User: The target is a bacterial rhodanese domain-containing protein.

Target sequence: MNPNQLIYAGNLTPKETWERLQDDPSAVLIDVRTPEEWAYVGVPDITSLGRACMFVPWLSYPTMAINKDFVAQVLKTAKPRSNDTTILFICRSGYRSAFAAHALTEMGYSNCYNVAFGFEGDLDSQKRRGTINGWKISGLPWVQS

Starting binder: MSEREKLKRKAFVILLSKIDNIIEWYFGENGGLNIEVVKENKEEFIKDIEEVASLIKFIKEED

The predicted pose of the binder on its target:
Amino acid sequence: MNPNQLIYAGNLTPKETWERLQDDPSAVLIDVRTPEEWAYVGVPDITSLGRACMFVPWLSYPTMAINKDFVAQVLKTAKPRSNDTTILFICRSGYRSAFAAHALTEMGYSNCYNVAFGFEGDLDSQKRRGTINGWKISGLPWVQS
Amino acid sequence: MSEREKLKRKAFVILLSKIDNIIEWYFGENGGLNIEVVKENKEEFIKDIEEVASLIKFIKEED
Repeated sequence: MNPNQLIYAGNLTPKETWERLQDDPSAVLIDVRTPEEWAYVGVPDITSLGRACMFVPWLSYPTMAINKDFVAQVLKTAKPRSNDTTILFICRSGYRSAFAAHALTEMGYSNCYNVAFGFEGDLDSQKRRGTINGWKISGLPWVQS
Repeated sequence: MSEREKLKRKAFVILLSKIDNIIEWYFGENGGLNIEVVKENKEEFIKDIEEVASLIKFIKEED
């Protein structure tokens, strides 16, 4: 699938995502990175908003195959109350999570968003992440094990 | 988990990072390869691809 052909409700920056979570108690945040990334990079912490970030990988170790159970696992985990429940997907920099948002949109979930720039953010001019945008540099809560 | 398996799991994080970087540096807005960027950065592009291949090989090796 060409990224320009993905259909979902839109992109929200990390700060806009935080505001949406504050304003809508039914909204959920799903991290679609891999367990290895959660363990070694860190994860968003939205517990101060009375919720927990949920975790469903888009790609599987070791082959990077798409998780064939992704949609079912999201629905089992998030248990959205309706087809228009706000579901926000986050990954490293926004690439994988756009596919995730599209996958749920194809199943009839009309309020799926991609978190632009993701957890770590875009590469800067020196090929480093975490310097210009992303969840971590936005000053939003996160934890590392 | 063995020390070798732990290394494979860490290598997987690096592999995902390198693939994301390749997509961002070398691929255009429509998902196609940007030939002009590749031409301008040919040696770096080849190195990036070789590193991806090397990581895949390591991760898939039998213990």

All structures and binding outcomes here are computed predictions, not measurements. What does R9V+F12L do to the binder?

Expert: Predicted affinity is much lower. In the binder's first helix, R9 forms a salt bridge with the target's E36 and rests against Y61, while F12 lies among the target's T34, E36, Y61, P62 and M64. The variant has no reliable docked position, plausibly because the smaller side chains give up both the charge pair and the ring's broad surface.

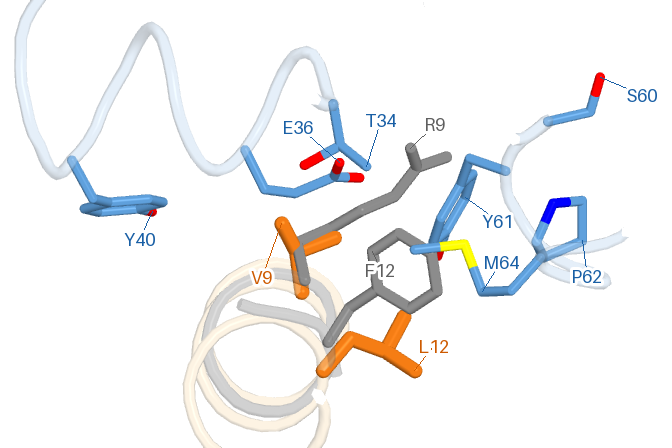
F12L and R9V near the target's E36, Y61 and M64, with old side chains gray, new ones orange and target residues blue. Here and below, any dashes link polar atoms that lie close in one sampled model; only those that persist from model to model count as bonds in the text.

User: What about R9W+L16E+I59G?

Expert: This also gives much lower predicted affinity, with no dependable binding arrangement. Tryptophan cannot replace R9's salt bridge, and glycine removes the second-helix side chain that covers the target's Y61 and P62. L16 sits against the target's T34, E37 and M64, where glutamate would put like charges together. Any of the three could be responsible.

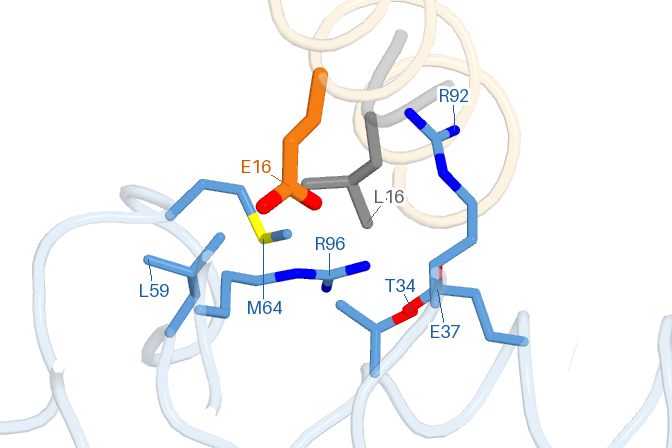
L16E beside the target's T34, E37 and M64.

User: How does S17R+N21D+N30G fare?

Expert: Predicted affinity is higher, and this becomes the running best. In the first helix, D21 turns a hydrogen bond with the target's R129 into a salt bridge and stays against L123. S17 only grazes the target's R92, whereas R17 lies along both R92 and R129, despite the like charges. In the loop, G30 gives up a backbone hydrogen bond to the target's N2. The new charge pair and added packing may both help, but neither is isolated.

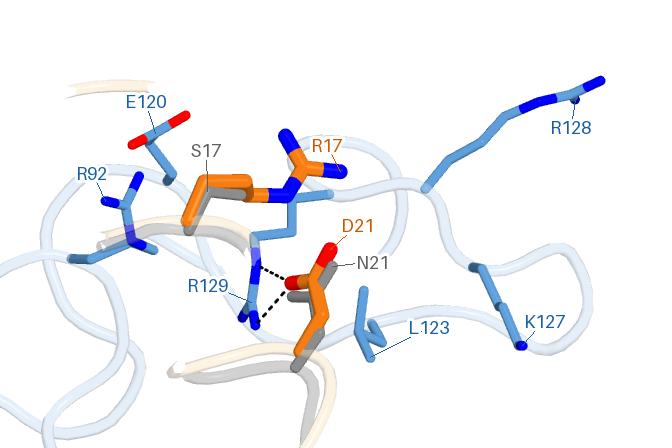
S17R and N21D near the target's R92, L123 and R129.

User: And E24Q+I56K on top of that?

Expert: Predicted affinity rises again, so both edits carry forward. The binder's E24 pairs with the target's R129 but sits close to the negative D122. Neutral Q24 loses the salt bridge and the repulsion, while keeping its packing and a hydrogen bond to the target's L123 backbone. In the second helix, K56 reaches the target's M64, where isoleucine has no lasting contact. Either change could account for the gain.

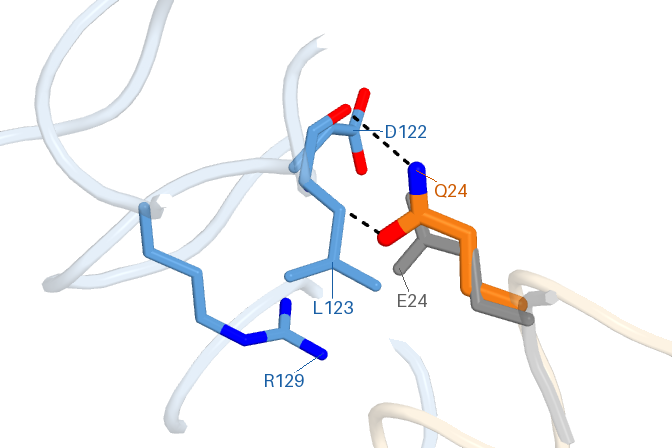
E24Q beside the target's D122, L123 and R129.

User: What happens with L16K+D20E?

Expert: Predicted affinity falls sharply, and the binder cannot be placed with confidence. Lysine puts a charge where leucine fits against the target's T34, E37 and M64. The binder's D20 forms salt bridges with the target's R92 and R96, and glutamate keeps that charge but adds a carbon. Burying the lysine or misplacing the acid could each be costly.

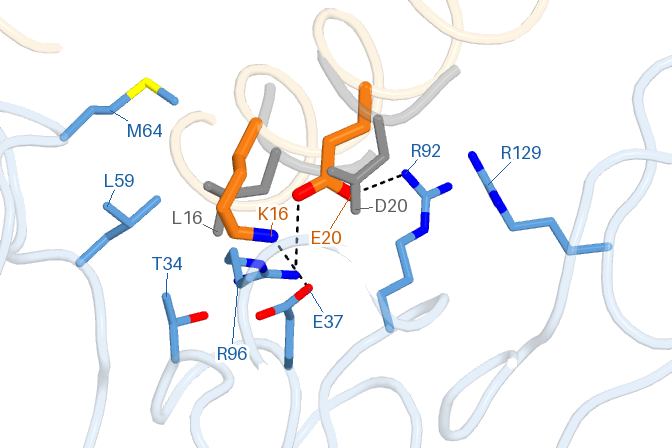
L16K and D20E near the target's E37, M64, R92 and R96.

User: What does R9Y+F12R+D20E give?

Expert: Much lower predicted affinity, with the binder shifted. Y9 trades the salt bridge to the target's E36 for a hydrogen bond. R12 bonds to the target's P62 backbone and touches T63 and M64, but leaves T34, E36 and Y61. E20 keeps both salt bridges yet comes near the target's negative E37. The binder's E5, K10 and V13 also lose contacts, so the new interactions apparently fail to replace the original fit.

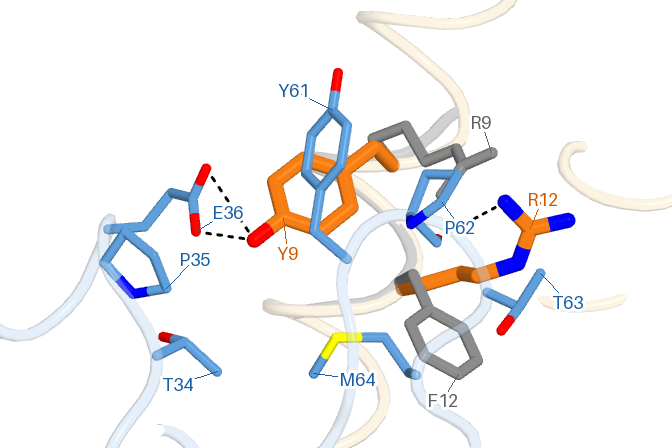
F12R and R9Y near the target's E36, Y61 and P62, with the old binder overlaid on the new pose.

User: How about L16M+D21Y?

Expert: The predicted affinity is far lower, and no trustworthy complex emerges. Methionine keeps the binder's position 16 hydrophobic but lacks leucine's branched shape. Tyrosine at 21 removes the salt bridge to the target's R129 and adds bulk beside L123. Since they change together, this does not show that methionine alone is harmful.

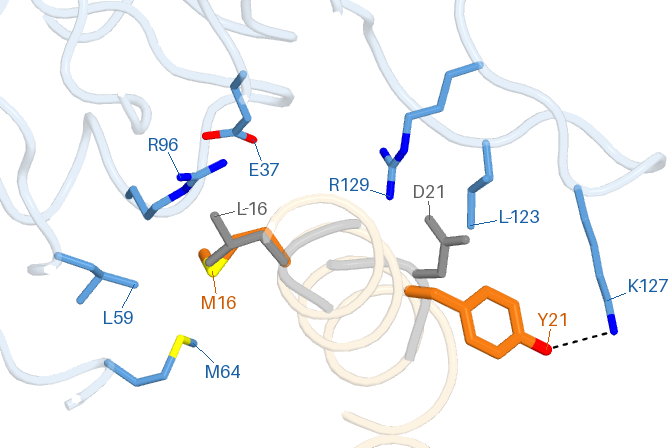
L16M and D21Y near the target's M64, L123 and R129.

User: And R17S+W25E?

Expert: Predicted affinity drops steeply. S17 hydrogen-bonds to the target's R92 but loses arginine's packing along R92 and R129. Late in the first helix, W25 lies on the target's S125 and K127, whereas E25 touches L123 and forms a salt bridge with K127. The binder's D20 also loses its packing on R92 and its bridge to R96, which may outweigh the new charge pair.

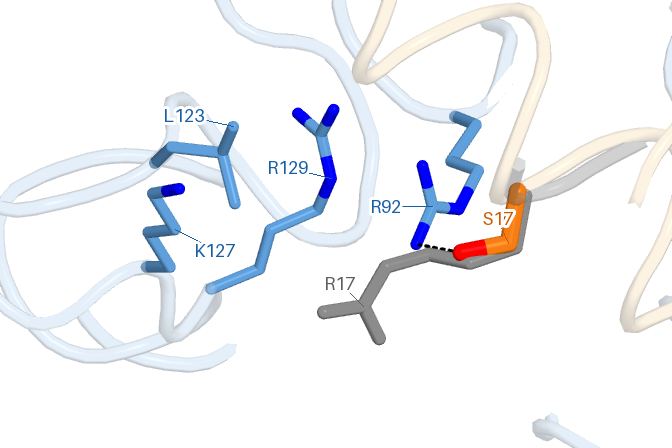
R17S near the target's R92 and R129.

User: What if the edits are R17S+G30D?

Expert: Again, predicted affinity is much lower. S17 makes the same exchange of packing for a hydrogen bond. In the running best, the backbone of G30 bonds to the target's N2, while D30 only brushes N2 and N4. Two large losses sharing R17S suggest that the long arginine matters, although each includes another edit.

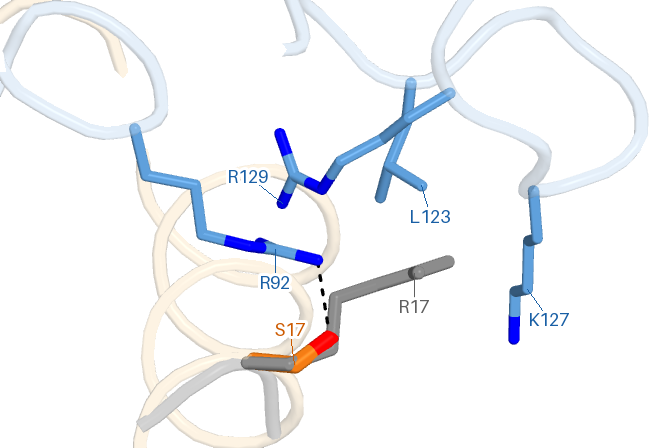
R17S with the target's R92, K127 and R129.

User: What comes of K8D+F12K+D21N?

Expert: A large fall in predicted affinity, with no convincing docked arrangement. The binder's K8 only skims the target's Y61, so the other edits are likelier causes. Lysine replaces the F12 ring with a flexible, charged chain, and asparagine at 21 removes the charge that pairs with the target's R129.

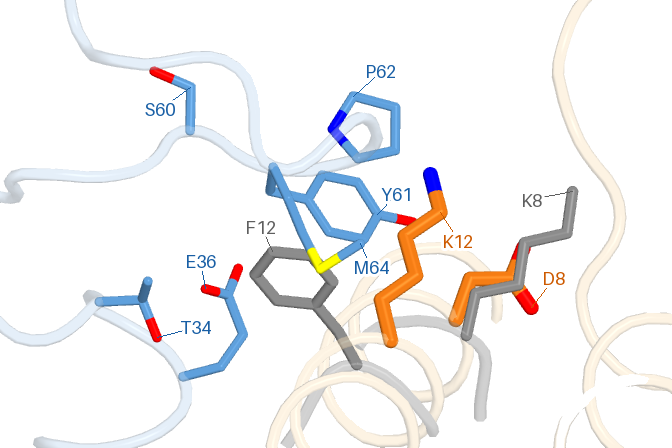
F12K and K8D near the target's E36, Y61 and M64, with the variant overlaid on the earlier design's pose.

User: How does W25I+K60L do?

Expert: Its predicted affinity is higher, making it the running best. I25 rests on the target's L123, in place of tryptophan's contacts with S125 and K127. Near the end of the second helix, L60 packs against the target's P62, where lysine has no persistent contact. Both edits match nonpolar surfaces, a plausible source of the gain, though their shares are unknown.

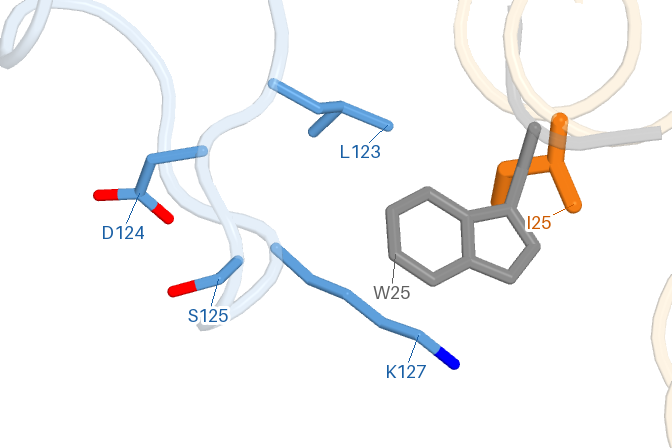
W25I near the target's L123, S125 and K127.

User: What about E29K+E62P?

Expert: Predicted affinity is essentially unchanged, so neither edit is kept. The loop's E29 only brushes the target's P3 and N4, while K29 forms a salt bridge with D122 and a hydrogen bond to the S93 backbone. The binder's G30 switches its bond from the target's N2 to N4, and the binder's position 62 stays clear of the interface. The added bonds bring no net benefit, perhaps because they are exposed to water.

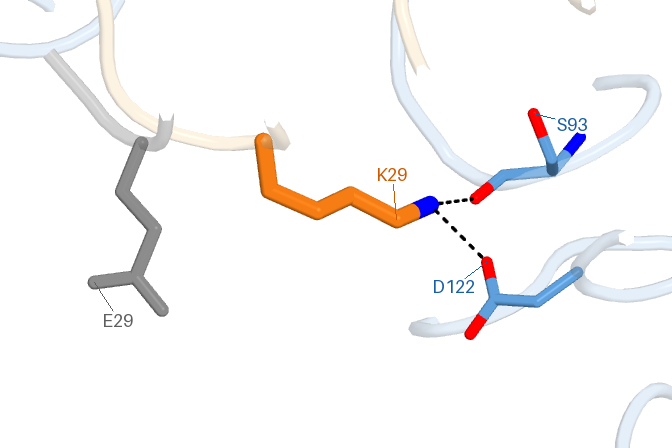
E29K near the target's S93 and D122, with the old binder overlaid on the new pose.

User: And F12Y+E29P?

Expert: Predicted affinity is lower. Y12 keeps phenylalanine's contacts and adds a hydrogen bond to the target's S60 backbone, while P29 only grazes the target's N4. The contacts do not explain the loss. The hydroxyl may be costly to bury, or proline may strain the binder's loop.

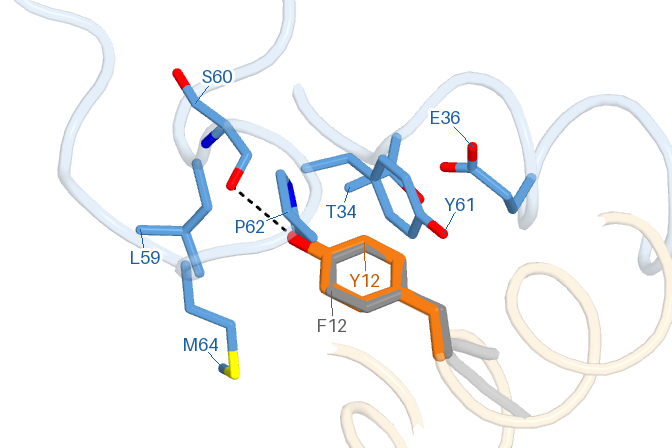
F12Y among the target's T34, S60, Y61 and M64.

User: What does E29K+K39S+I49L do?

Expert: It lowers predicted affinity greatly. None of the new side chains holds a contact with the target, yet the binder shifts: its F12, V13 and L16 lose the target's E36, Y40 and T34, respectively. E29K is tolerated alongside E62P, so the second-helix edits at 39 and 49 may be altering how the binder's helices sit together.

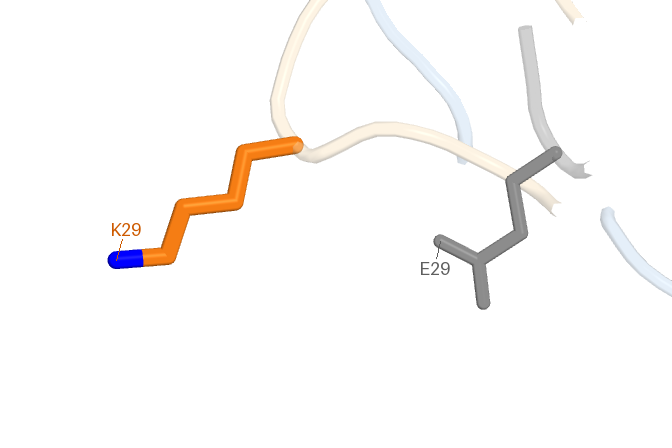
E29K, with the old binder overlaid on the new pose and no target residue close enough to draw.

User: How about K6R+F12W?

Expert: Predicted affinity ends up far lower. Early in the first helix, R6 loses lysine's glancing contact with the target's Y40. W12 reaches the target's L59, S60 and T63 and bonds to the backbone of P62 and T63, but leaves E36 and M64. The binder's R9, K10 and V13 lose packing on the target's E36, Y40 and E37. Although the binder's R17 gains a salt bridge to E37, the larger ring seems to disturb the surrounding fit.

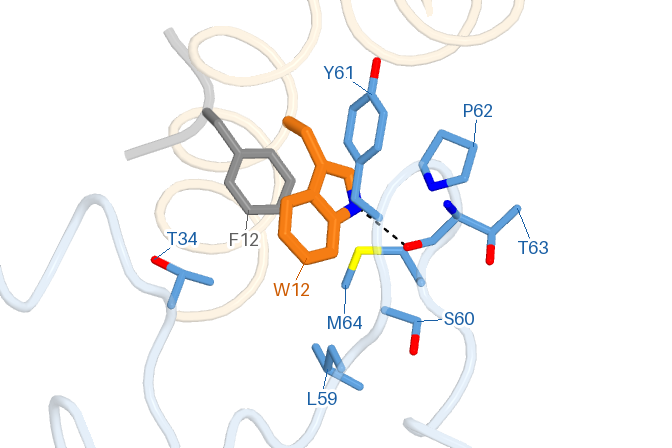
F12W among the target's T34, L59, Y61, P62 and T63.

User: And G32E+I35V+E62P?

Expert: Predicted affinity stays about level, and the running best stands. The binder's positions 32 in the loop, 35 in the second helix and 62 in the tail make no lasting target contact before or after, which is consistent with the lack of change.

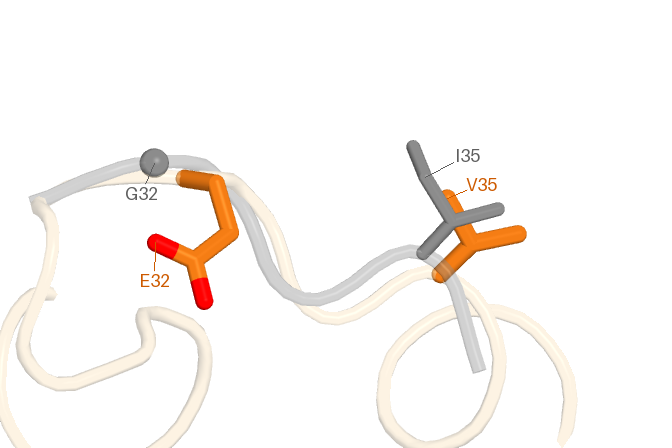
G32E and I35V, with no target residue close enough to draw.

User: Which design is best overall, and what does this target want?

Expert: The best combines S17R+N21D+N30G, E24Q+I56K and W25I+K60L. Its predicted affinity is much higher than the starting binder's, and its interface is modelled with confidence.

Final binder: MSEREKLKRKAFVILLRKIDDIIQIYFGEGGGLNIEVVKENKEEFIKDIEEVASLKKFILEED

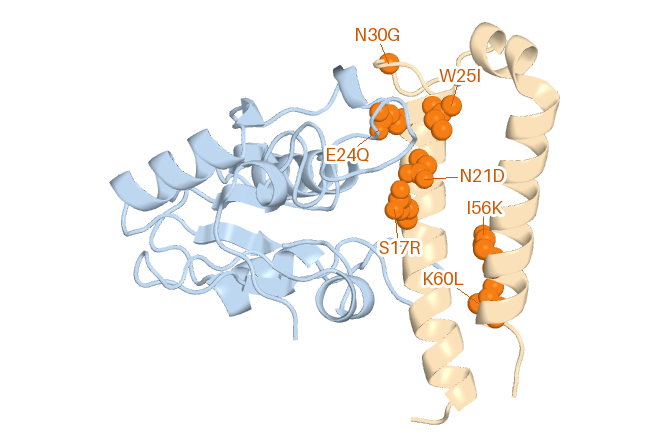
The final complex, with the target pale blue, the binder pale orange and side chains that differ from the start as orange spheres.

The predictions favor a first helix with a hydrophobic center and well-placed charges on either side. The binder's F12, V13, L15, L16 and I19 cover the target surface around T34, E36, Y40, Y61 and M64. Phenylalanine at 12 and leucine at 16 look best kept, since every variant replacing either has lower predicted affinity, though always alongside other edits.

Among charged positions, the predictions favor the binder's R9 against the target's E36, short acids at 20 and 21 facing the target's R92, R96 and R129, and a long arginine at 17. At the edges, they favor neutral Q24 beside the target's D122, aliphatic I25 on L123 and glycine at 30 in the loop. From the second helix, K56, I59 and L60 extend the packing over the target's M64, Y61 and P62.

They argue against putting charges into the hydrophobic center, resizing the ring at 12, or giving up central packing for an extra polar bond. Edits away from the interface also call for care, because they can shift the modelled binder without touching the target.